The target is a DUF2577 family protein from Fusobacteriaceae.

Target sequence: MKSNKIKYKKAINDLAWLLITRNNKNWMGAITGEVVKAPPNLEVKIDPKITLKTKNIVISEEKISTYTREFKSWGNVDEIVINGEIETTSSNTEGGPGPHKHQHGIISGTLKGKGTFKLSGTNEWTDDLKVGDMVLLVPTNEHEIFYLVDKVVRADATK

Starting binder sequence: SEERIDELRGRVADAAEVASANLRPLIRVENYARAAGYPPGSPEARAIERRRRHLQRRVQSAMRRFTRAAEVLMRAQQ

Computed backbone of the complex, before any changes:
Amino acid sequence: MKSNKIKYKKAINDLAWLLITRNNKNWMGAITGEVVKAPPNLEVKIDPKITLKTKNIVISEEKISTYTREFKSWGNVDEIVINGEIETTSSNTEGGPGPHKHQHGIISGTLKGKGTFKLSGTNEWTDDLKVGDMVLLVPTNEHEIFYLVDKVVRADATK
Amino acid sequence: SEERIDELRGRVADAAEVASANLRPLIRVENYARAAGYPPGSPEARAIERRRRHLQRRVQSAMRRFTRAAEVLMRAQQ
């Protein structure tokens, strides 16, 4: 099932850039700003004389640095190829009185295989807001609280 | 739920697209009026101002719908 996230980011970005590039800067119910201080002490400059502070901005927690999520991942490996050196362990060899050991050194070569995998762990998201990011903000019913809807980018500034 | 959040993203996207669709004509009229430079009070300036106000009202309505959709999404993400 296809997520709406791509459509959402495009639509937000398009709207924000119309507002940013508009010659008439009269407020239209949403406003763009530039991050001048990153979370957790977020500050967003919306006007040469007006900077919104953390208390005036509502953001989703995924925009805060050090956001983490647990994950599980599983599937098939049709082919994995590892080139390099493989350290081997000792083995016992029969060929004389009693068992004795042979050491195997580093074996260089290619390891090929297939099978299944399962992975689990914690992802740390590092795409939080940074100084210089442009954002789209919408006001609440009155005045001093703004929702930060999303970060926006220029089409030619792809990272 | 993640399905609910994704559905709300779609609604915000749709509202943003409508807002953009209404904003583009307004920007074009604003740019035209600025470039044309008709004297204040002239018949041409009054006609342009009437069209600008009409388009601005449509943009304002679309932006309110976008803002409401965005607020619903933001609250659901809390």

All structures and binding outcomes here are computational predictions, and none has been measured.

What impact does V59K have on the starting binder's predicted binding strength? It decreases. V59, on the binder's second helix, rests against target M28. Lysine gives up that hydrophobic contact and brings a positive charge near target R22, so lost packing and repulsion probably both contribute. The starting design remains the running best.

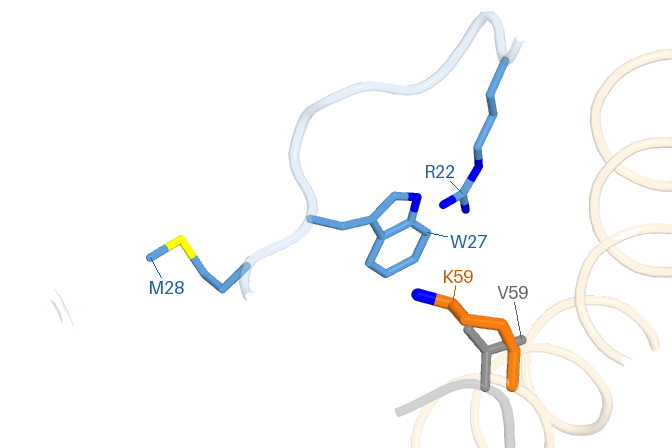
V59K is shown near target R22, W27 and M28, with the old side chain in gray, the new one in orange and the target's residues in blue. Here and below, any dashes link polar atoms that lie close in one sampled model; the text goes by what most predictions agree on, which may be fewer bonds.

Could S20L+M74T weaken the interaction? Unlikely; it is predicted to stay similar. On the first helix, leucine presses against target D14, L15 and L18, which serine only grazes, but nearby binder residues lose some packing. On the second helix, threonine keeps methionine's contact with target Y147 and drops the one with I59. Gains and losses may cancel, and neither mutation is kept.

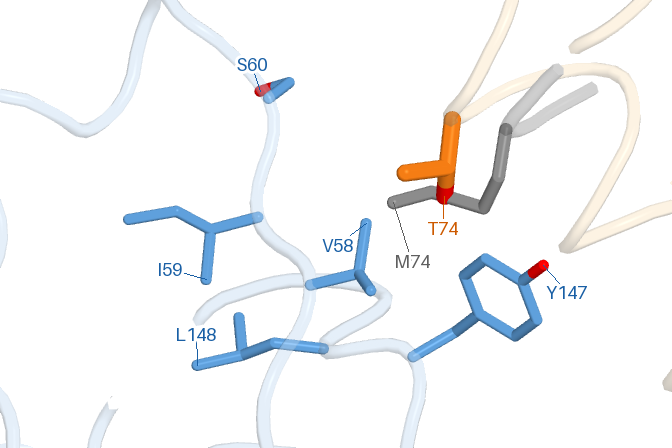
M74T is shown with target V58, I59, S60, Y147 and L148.

Would E7Q+I27V strengthen the binder's grip? No, modelled binding stays roughly where it is. Binder position 7 only brushes target N4 with either side chain. Further along the first helix, the shorter valine still meets target R22 but no longer reaches L18, a contact that seems dispensable. The running best stands.

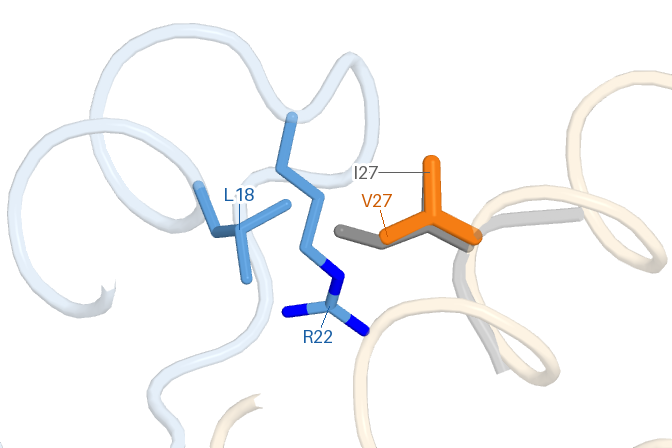
I27V is shown beside target L18 and R22.

Is E7Q alone a mutation I'd regret ordering, binding-wise? Not really; predicted binding is about the same. Glutamine, like glutamate, hardly meets target N4, so removing the charge seems to matter little at this fringe position. It is not carried forward.

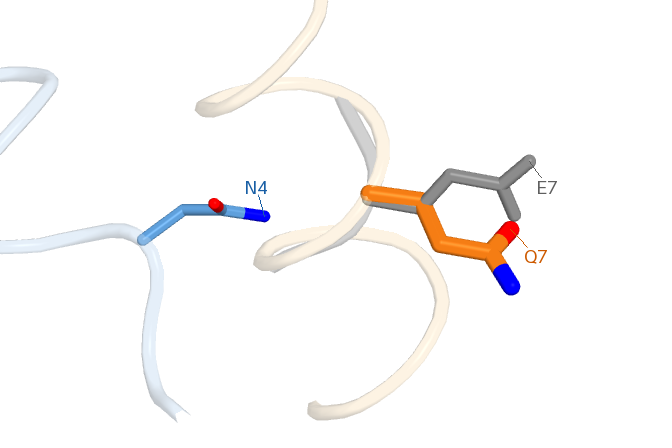
E7Q is shown next to target N4.

How does R24K+I27A affect binding strength? It is predicted to be essentially unaffected. Lysine at binder position 24 lies against target L18 as arginine does, while alanine at 27 loses the contacts with target L18 and R22. This suggests that the isoleucine contributes little despite sitting in the interface. The starting design stays in place.

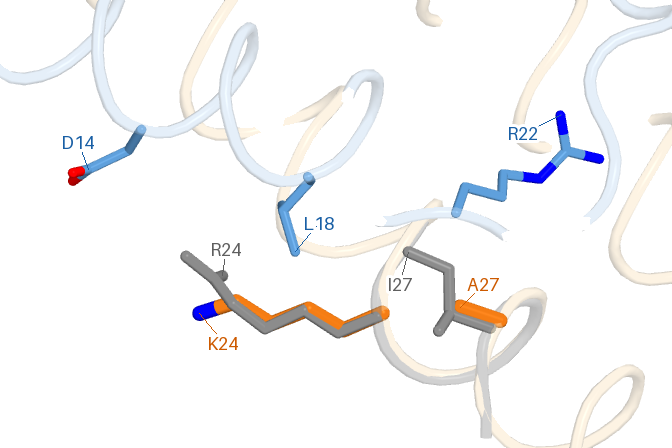
R24K+I27A is shown with target D14, L18 and R22.

Could S20A loosen the interaction? Probably not; the prediction stays similar. The binder's serine skims target D14, L15 and L18, and alanine skims just the two leucines. The deleted hydroxyl makes no hydrogen bond to the target, so there is apparently little to lose. S20A is set aside.

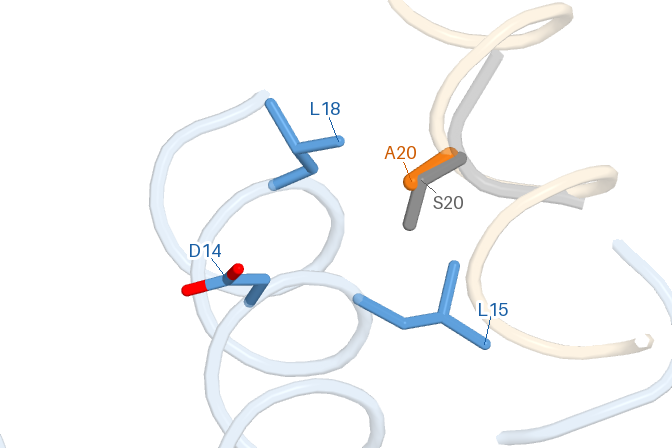
S20A is shown facing target D14, L15 and L18.

Would R9Y+R52L tighten the grip? No, computed binding hardly moves. Tyrosine, early in the first helix, keeps arginine's contact with target Y8, adds packing against N4 and K5, and removes a positive charge near K5. Binder position 52 has no lasting target contact either way. The contacts don't explain why these apparent gains bring no benefit, and neither mutation is kept.

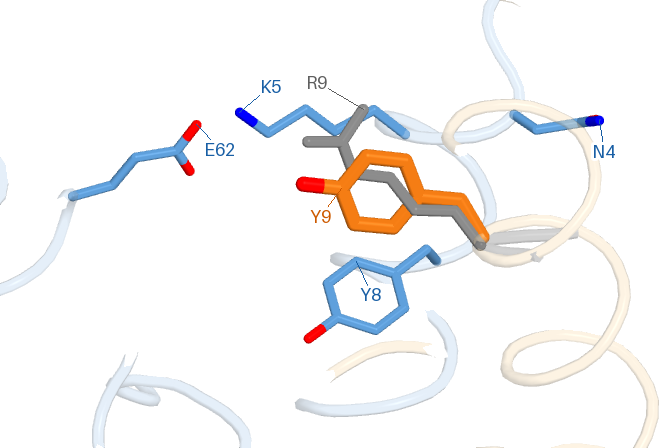
R9Y is shown with target N4, K5, Y8 and E62.

Would I regret ordering G10F? Not on binding grounds, as no real change is expected. The binder's glycine scarcely reaches target N4, whereas phenylalanine lies against N4 and K7. Target K7 also switches its salt bridge from binder D14 to E17. An aromatic ring may have little to gain against such polar partners, and the running best is unchanged.

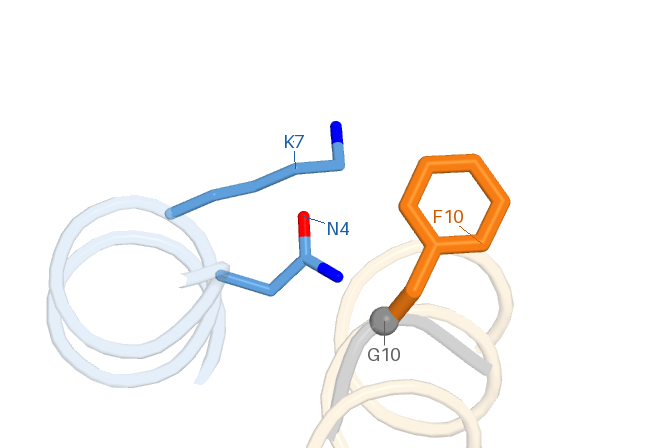
G10F is shown beside target N4 and K7.

What does A36K+T67V do to binding strength? Predicted strength increases. On the second helix, threonine only grazes target G29, V138 and P139, while valine settles against V138 and P139. Replacing a hydroxyl with a methyl group suits that nonpolar surface. Binder position 36 makes no stable target contact before or after, so valine is the likelier cause, though it is not tested alone. This variant becomes the running best.

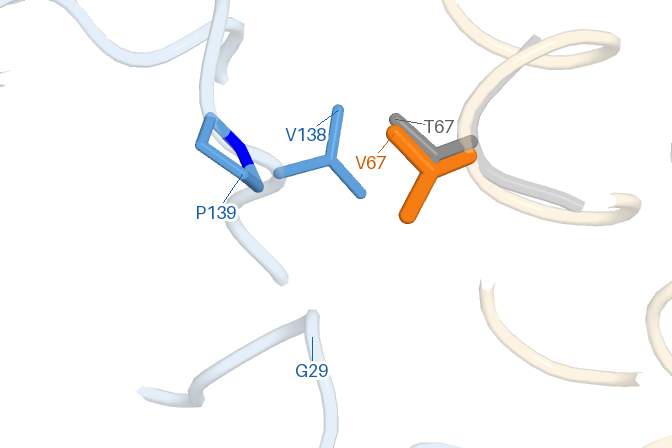
T67V is shown with target G29, V138 and P139.

Could R24L+E30R weaken the interaction? Yes, the prediction is that it does. Leucine at binder position 24 preserves the contact with target L18. The larger change is at binder E30 on the first helix, which forms a salt bridge with target R22 and a hydrogen bond with N24. Arginine makes neither, and binder N31 loses its hydrogen bond to target N23. Charge reversal is the likely culprit, though the mutations come together. Both are dropped.

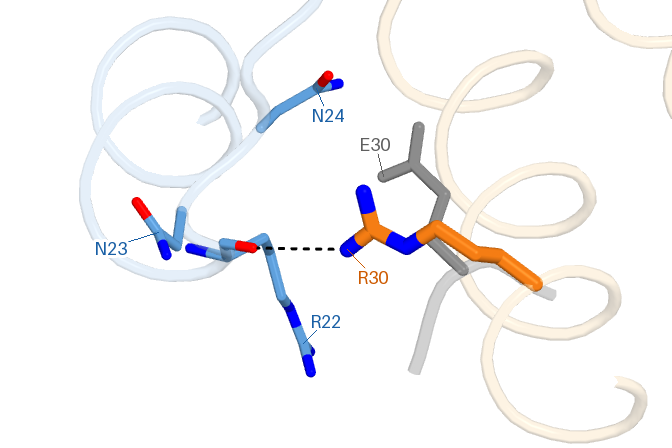
E30R is shown near target R22, N23 and N24.

Would L23M strengthen the grip? Yes, it strengthens modelled binding. Methionine on the first helix contacts target L18 and L19, just as leucine does. Elsewhere, binder R34 regains a contact with target N23, and binder Q56 gains a hydrogen bond to target N26. The flexible, unbranched side chain may let the helices seat better, although its own contacts don't explain the gain. L23M joins the running best.

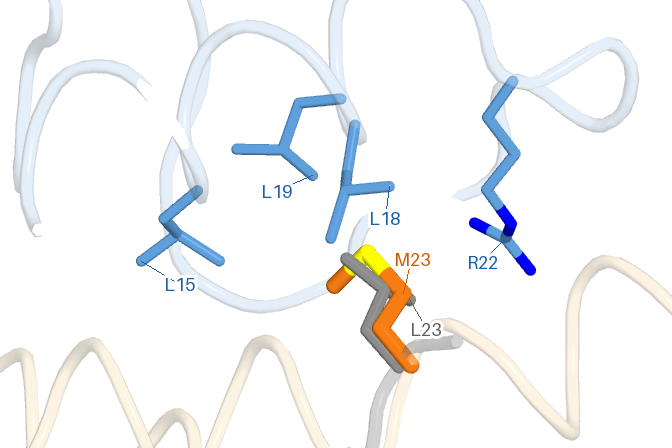
L23M is shown among target L15, L18, L19 and R22.

Is E30N something I'd regret ordering? Probably; predicted binding gets much worse. The shorter, neutral asparagine loses glutamate's links to target R22 and N24, and binder N31 and R34 let go of target N23. Since this is the only mutation, it points to E30 as an anchor for the neighbouring polar contacts. The running best keeps E30.

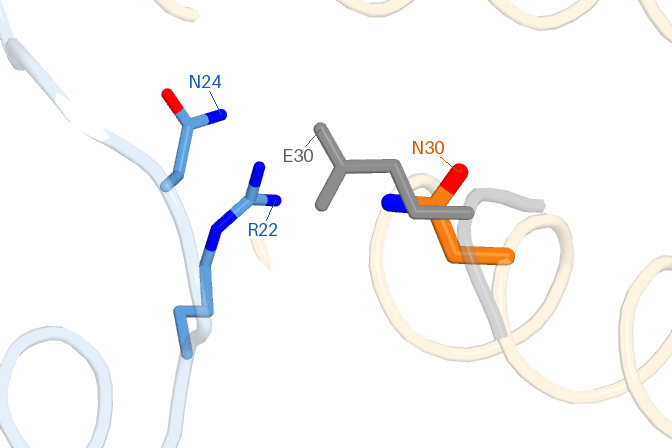
E30N is shown with target R22 and N24.

What is the impact of E7R+V67I? Computed binding strength decreases. Binder position 7 still only brushes target N4. Isoleucine at 67 reaches target G29 and P139 as well as V138, but binder M63 loses its contact with target M28. The extra bulk may disturb the second helix, or the arginine may be unwelcome near the target's lysine-rich N-terminus; this variant cannot separate the two. Neither is kept.

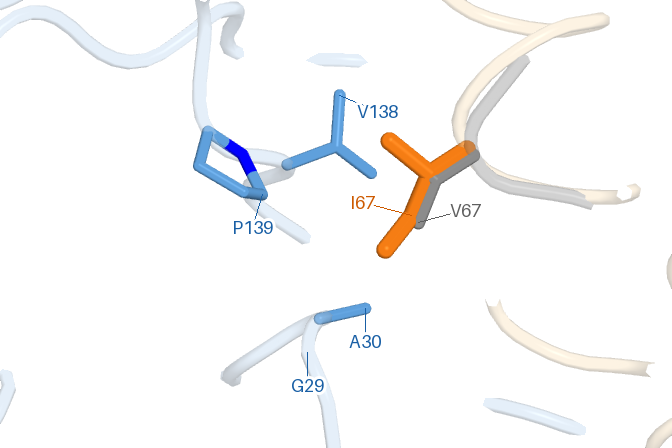
V67I is shown with target G29, A30, V138 and P139.

Could E7Y+E30K weaken the interaction? Yes, it is expected to weaken it greatly. Tyrosine at binder position 7 remains marginal to target N4. Lysine at 30 replaces the salt bridge to target R22 with a like charge and loses the hydrogen bond to N24, and the binder's contacts with target N23 vanish too. Given E30N, position 30 probably accounts for most of the loss. The running best holds.

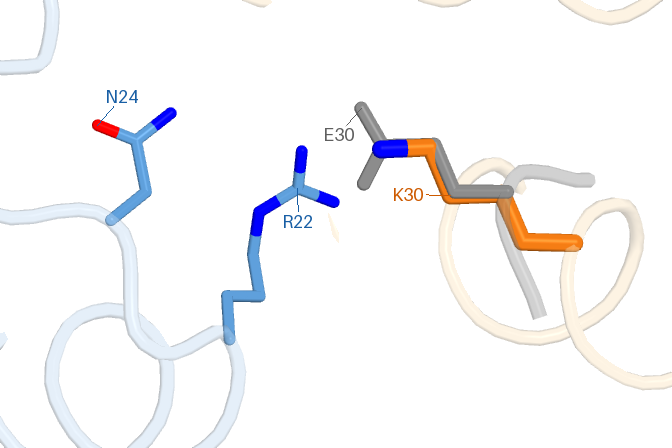
E30K is shown near target R22 and N24.

Would V59W+L73M strengthen the grip? No, the predicted grip is far weaker. Methionine at binder position 73 keeps leucine's contact with target Y8. Tryptophan at 59 trades target M28 for R22 and W27, while binder M63 loses target M28 and A30, and binder N31 loses its hydrogen bond to target N23. Together with V59K, this suggests that large side chains fit poorly here. Both mutations are discarded.

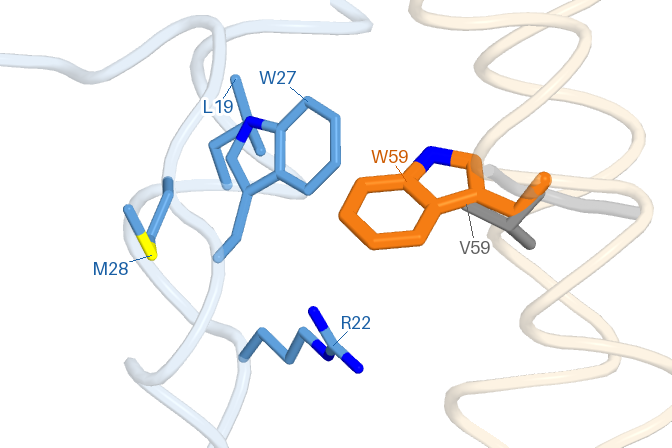
V59W is shown with target L19, R22, W27 and M28.

Would I regret ordering E7D+E30D? Not really; binding is predicted to stay about level. Binder position 7 again just grazes target N4. Aspartate at 30 loses the salt bridge to target R22 but keeps the hydrogen bond and packing with N24. Since the similarly sized asparagine fares so poorly, negative charge and the N24 contact may matter more than the salt bridge itself. The running best is unchanged.

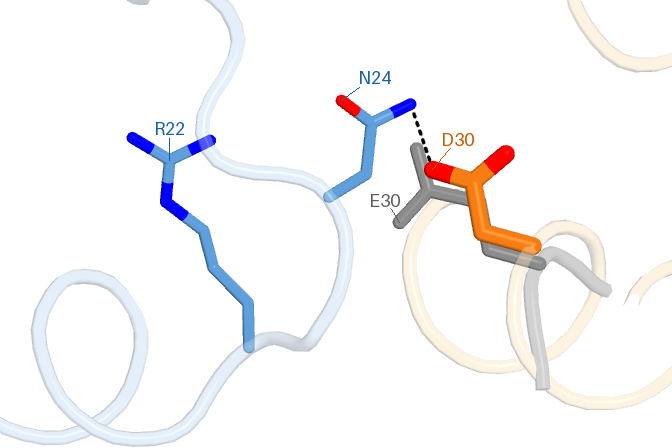
E30D is shown beside target R22 and N24.

How does V59A+E71Q affect binding strength? It is predicted to increase. On the second helix, glutamine keeps glutamate's contact with target Y147 and adds a hydrogen bond to the backbone of P139, plausibly because an amide can donate to a carbonyl oxygen where a carboxylate cannot. Alanine only skims target M28, but binder M23 and Q60 now pack against it, with M23 leaving target L18 and L19 and also meeting R22. Either mutation could drive the gain, and both are carried forward.

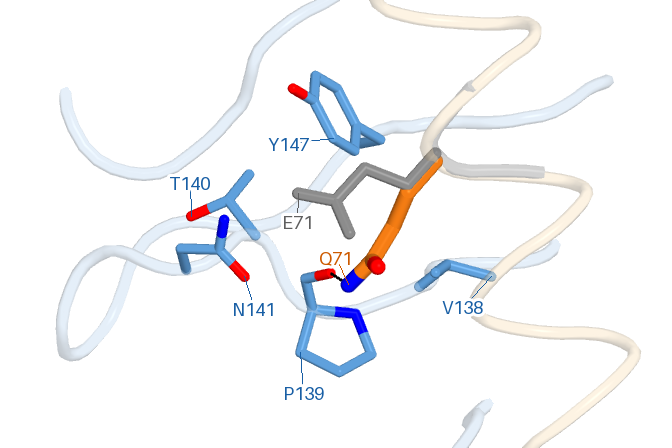
E71Q is shown with target V138, P139, T140, N141 and Y147.

That variant is the best overall. It carries L23M+A36K+V59A+T67V+E71Q, has a confidently modelled interface, and is predicted to bind far better than the starting design.

Final binder sequence: SEERIDELRGRVADAAEVASANMRPLIRVENYARAKGYPPGSPEARAIERRRRHLQRRAQSAMRRFVRAAQVLMRAQQ

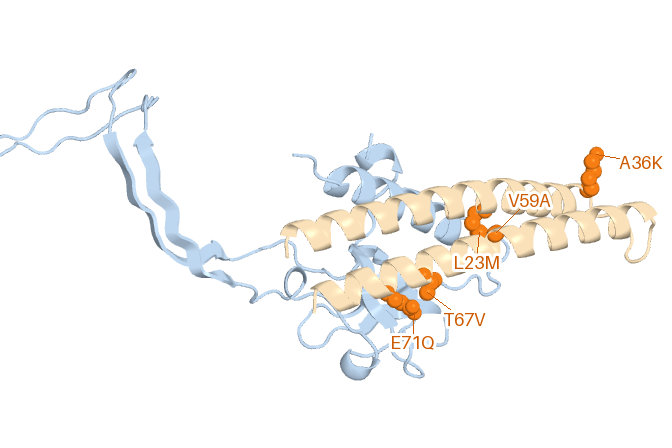
The final complex is shown with the target in pale blue, the binder in pale orange and the side chains that differ from the start as orange spheres.

So what does this target want from a binder? The predictions favor an acidic side chain at binder position 30, facing target R22 and N24, with binder N31 alongside to hydrogen-bond to target N23. They also favor a closely fitted hydrophobic face: methionine at 23, a small residue at 59 near target M28, and valine at 67 against target V138 and P139. Glutamine at 71 offers a hydrogen bond to the target backbone. The choices at 59, 67 and 71 come from paired mutations, so their individual value is less certain.

Binder M63 and F66 supply much of the modelled hydrophobic contact around target L15, and binder D6 hydrogen-bonds to target N4, though none of the three is varied. Binder positions 9, 10, 20 and 27 tolerate the changes tried without predicted gain. The predictions argue against a neutral amide or positive charge at 30, a large or positive side chain at 59 and, more tentatively, anything bulkier than valine at 67.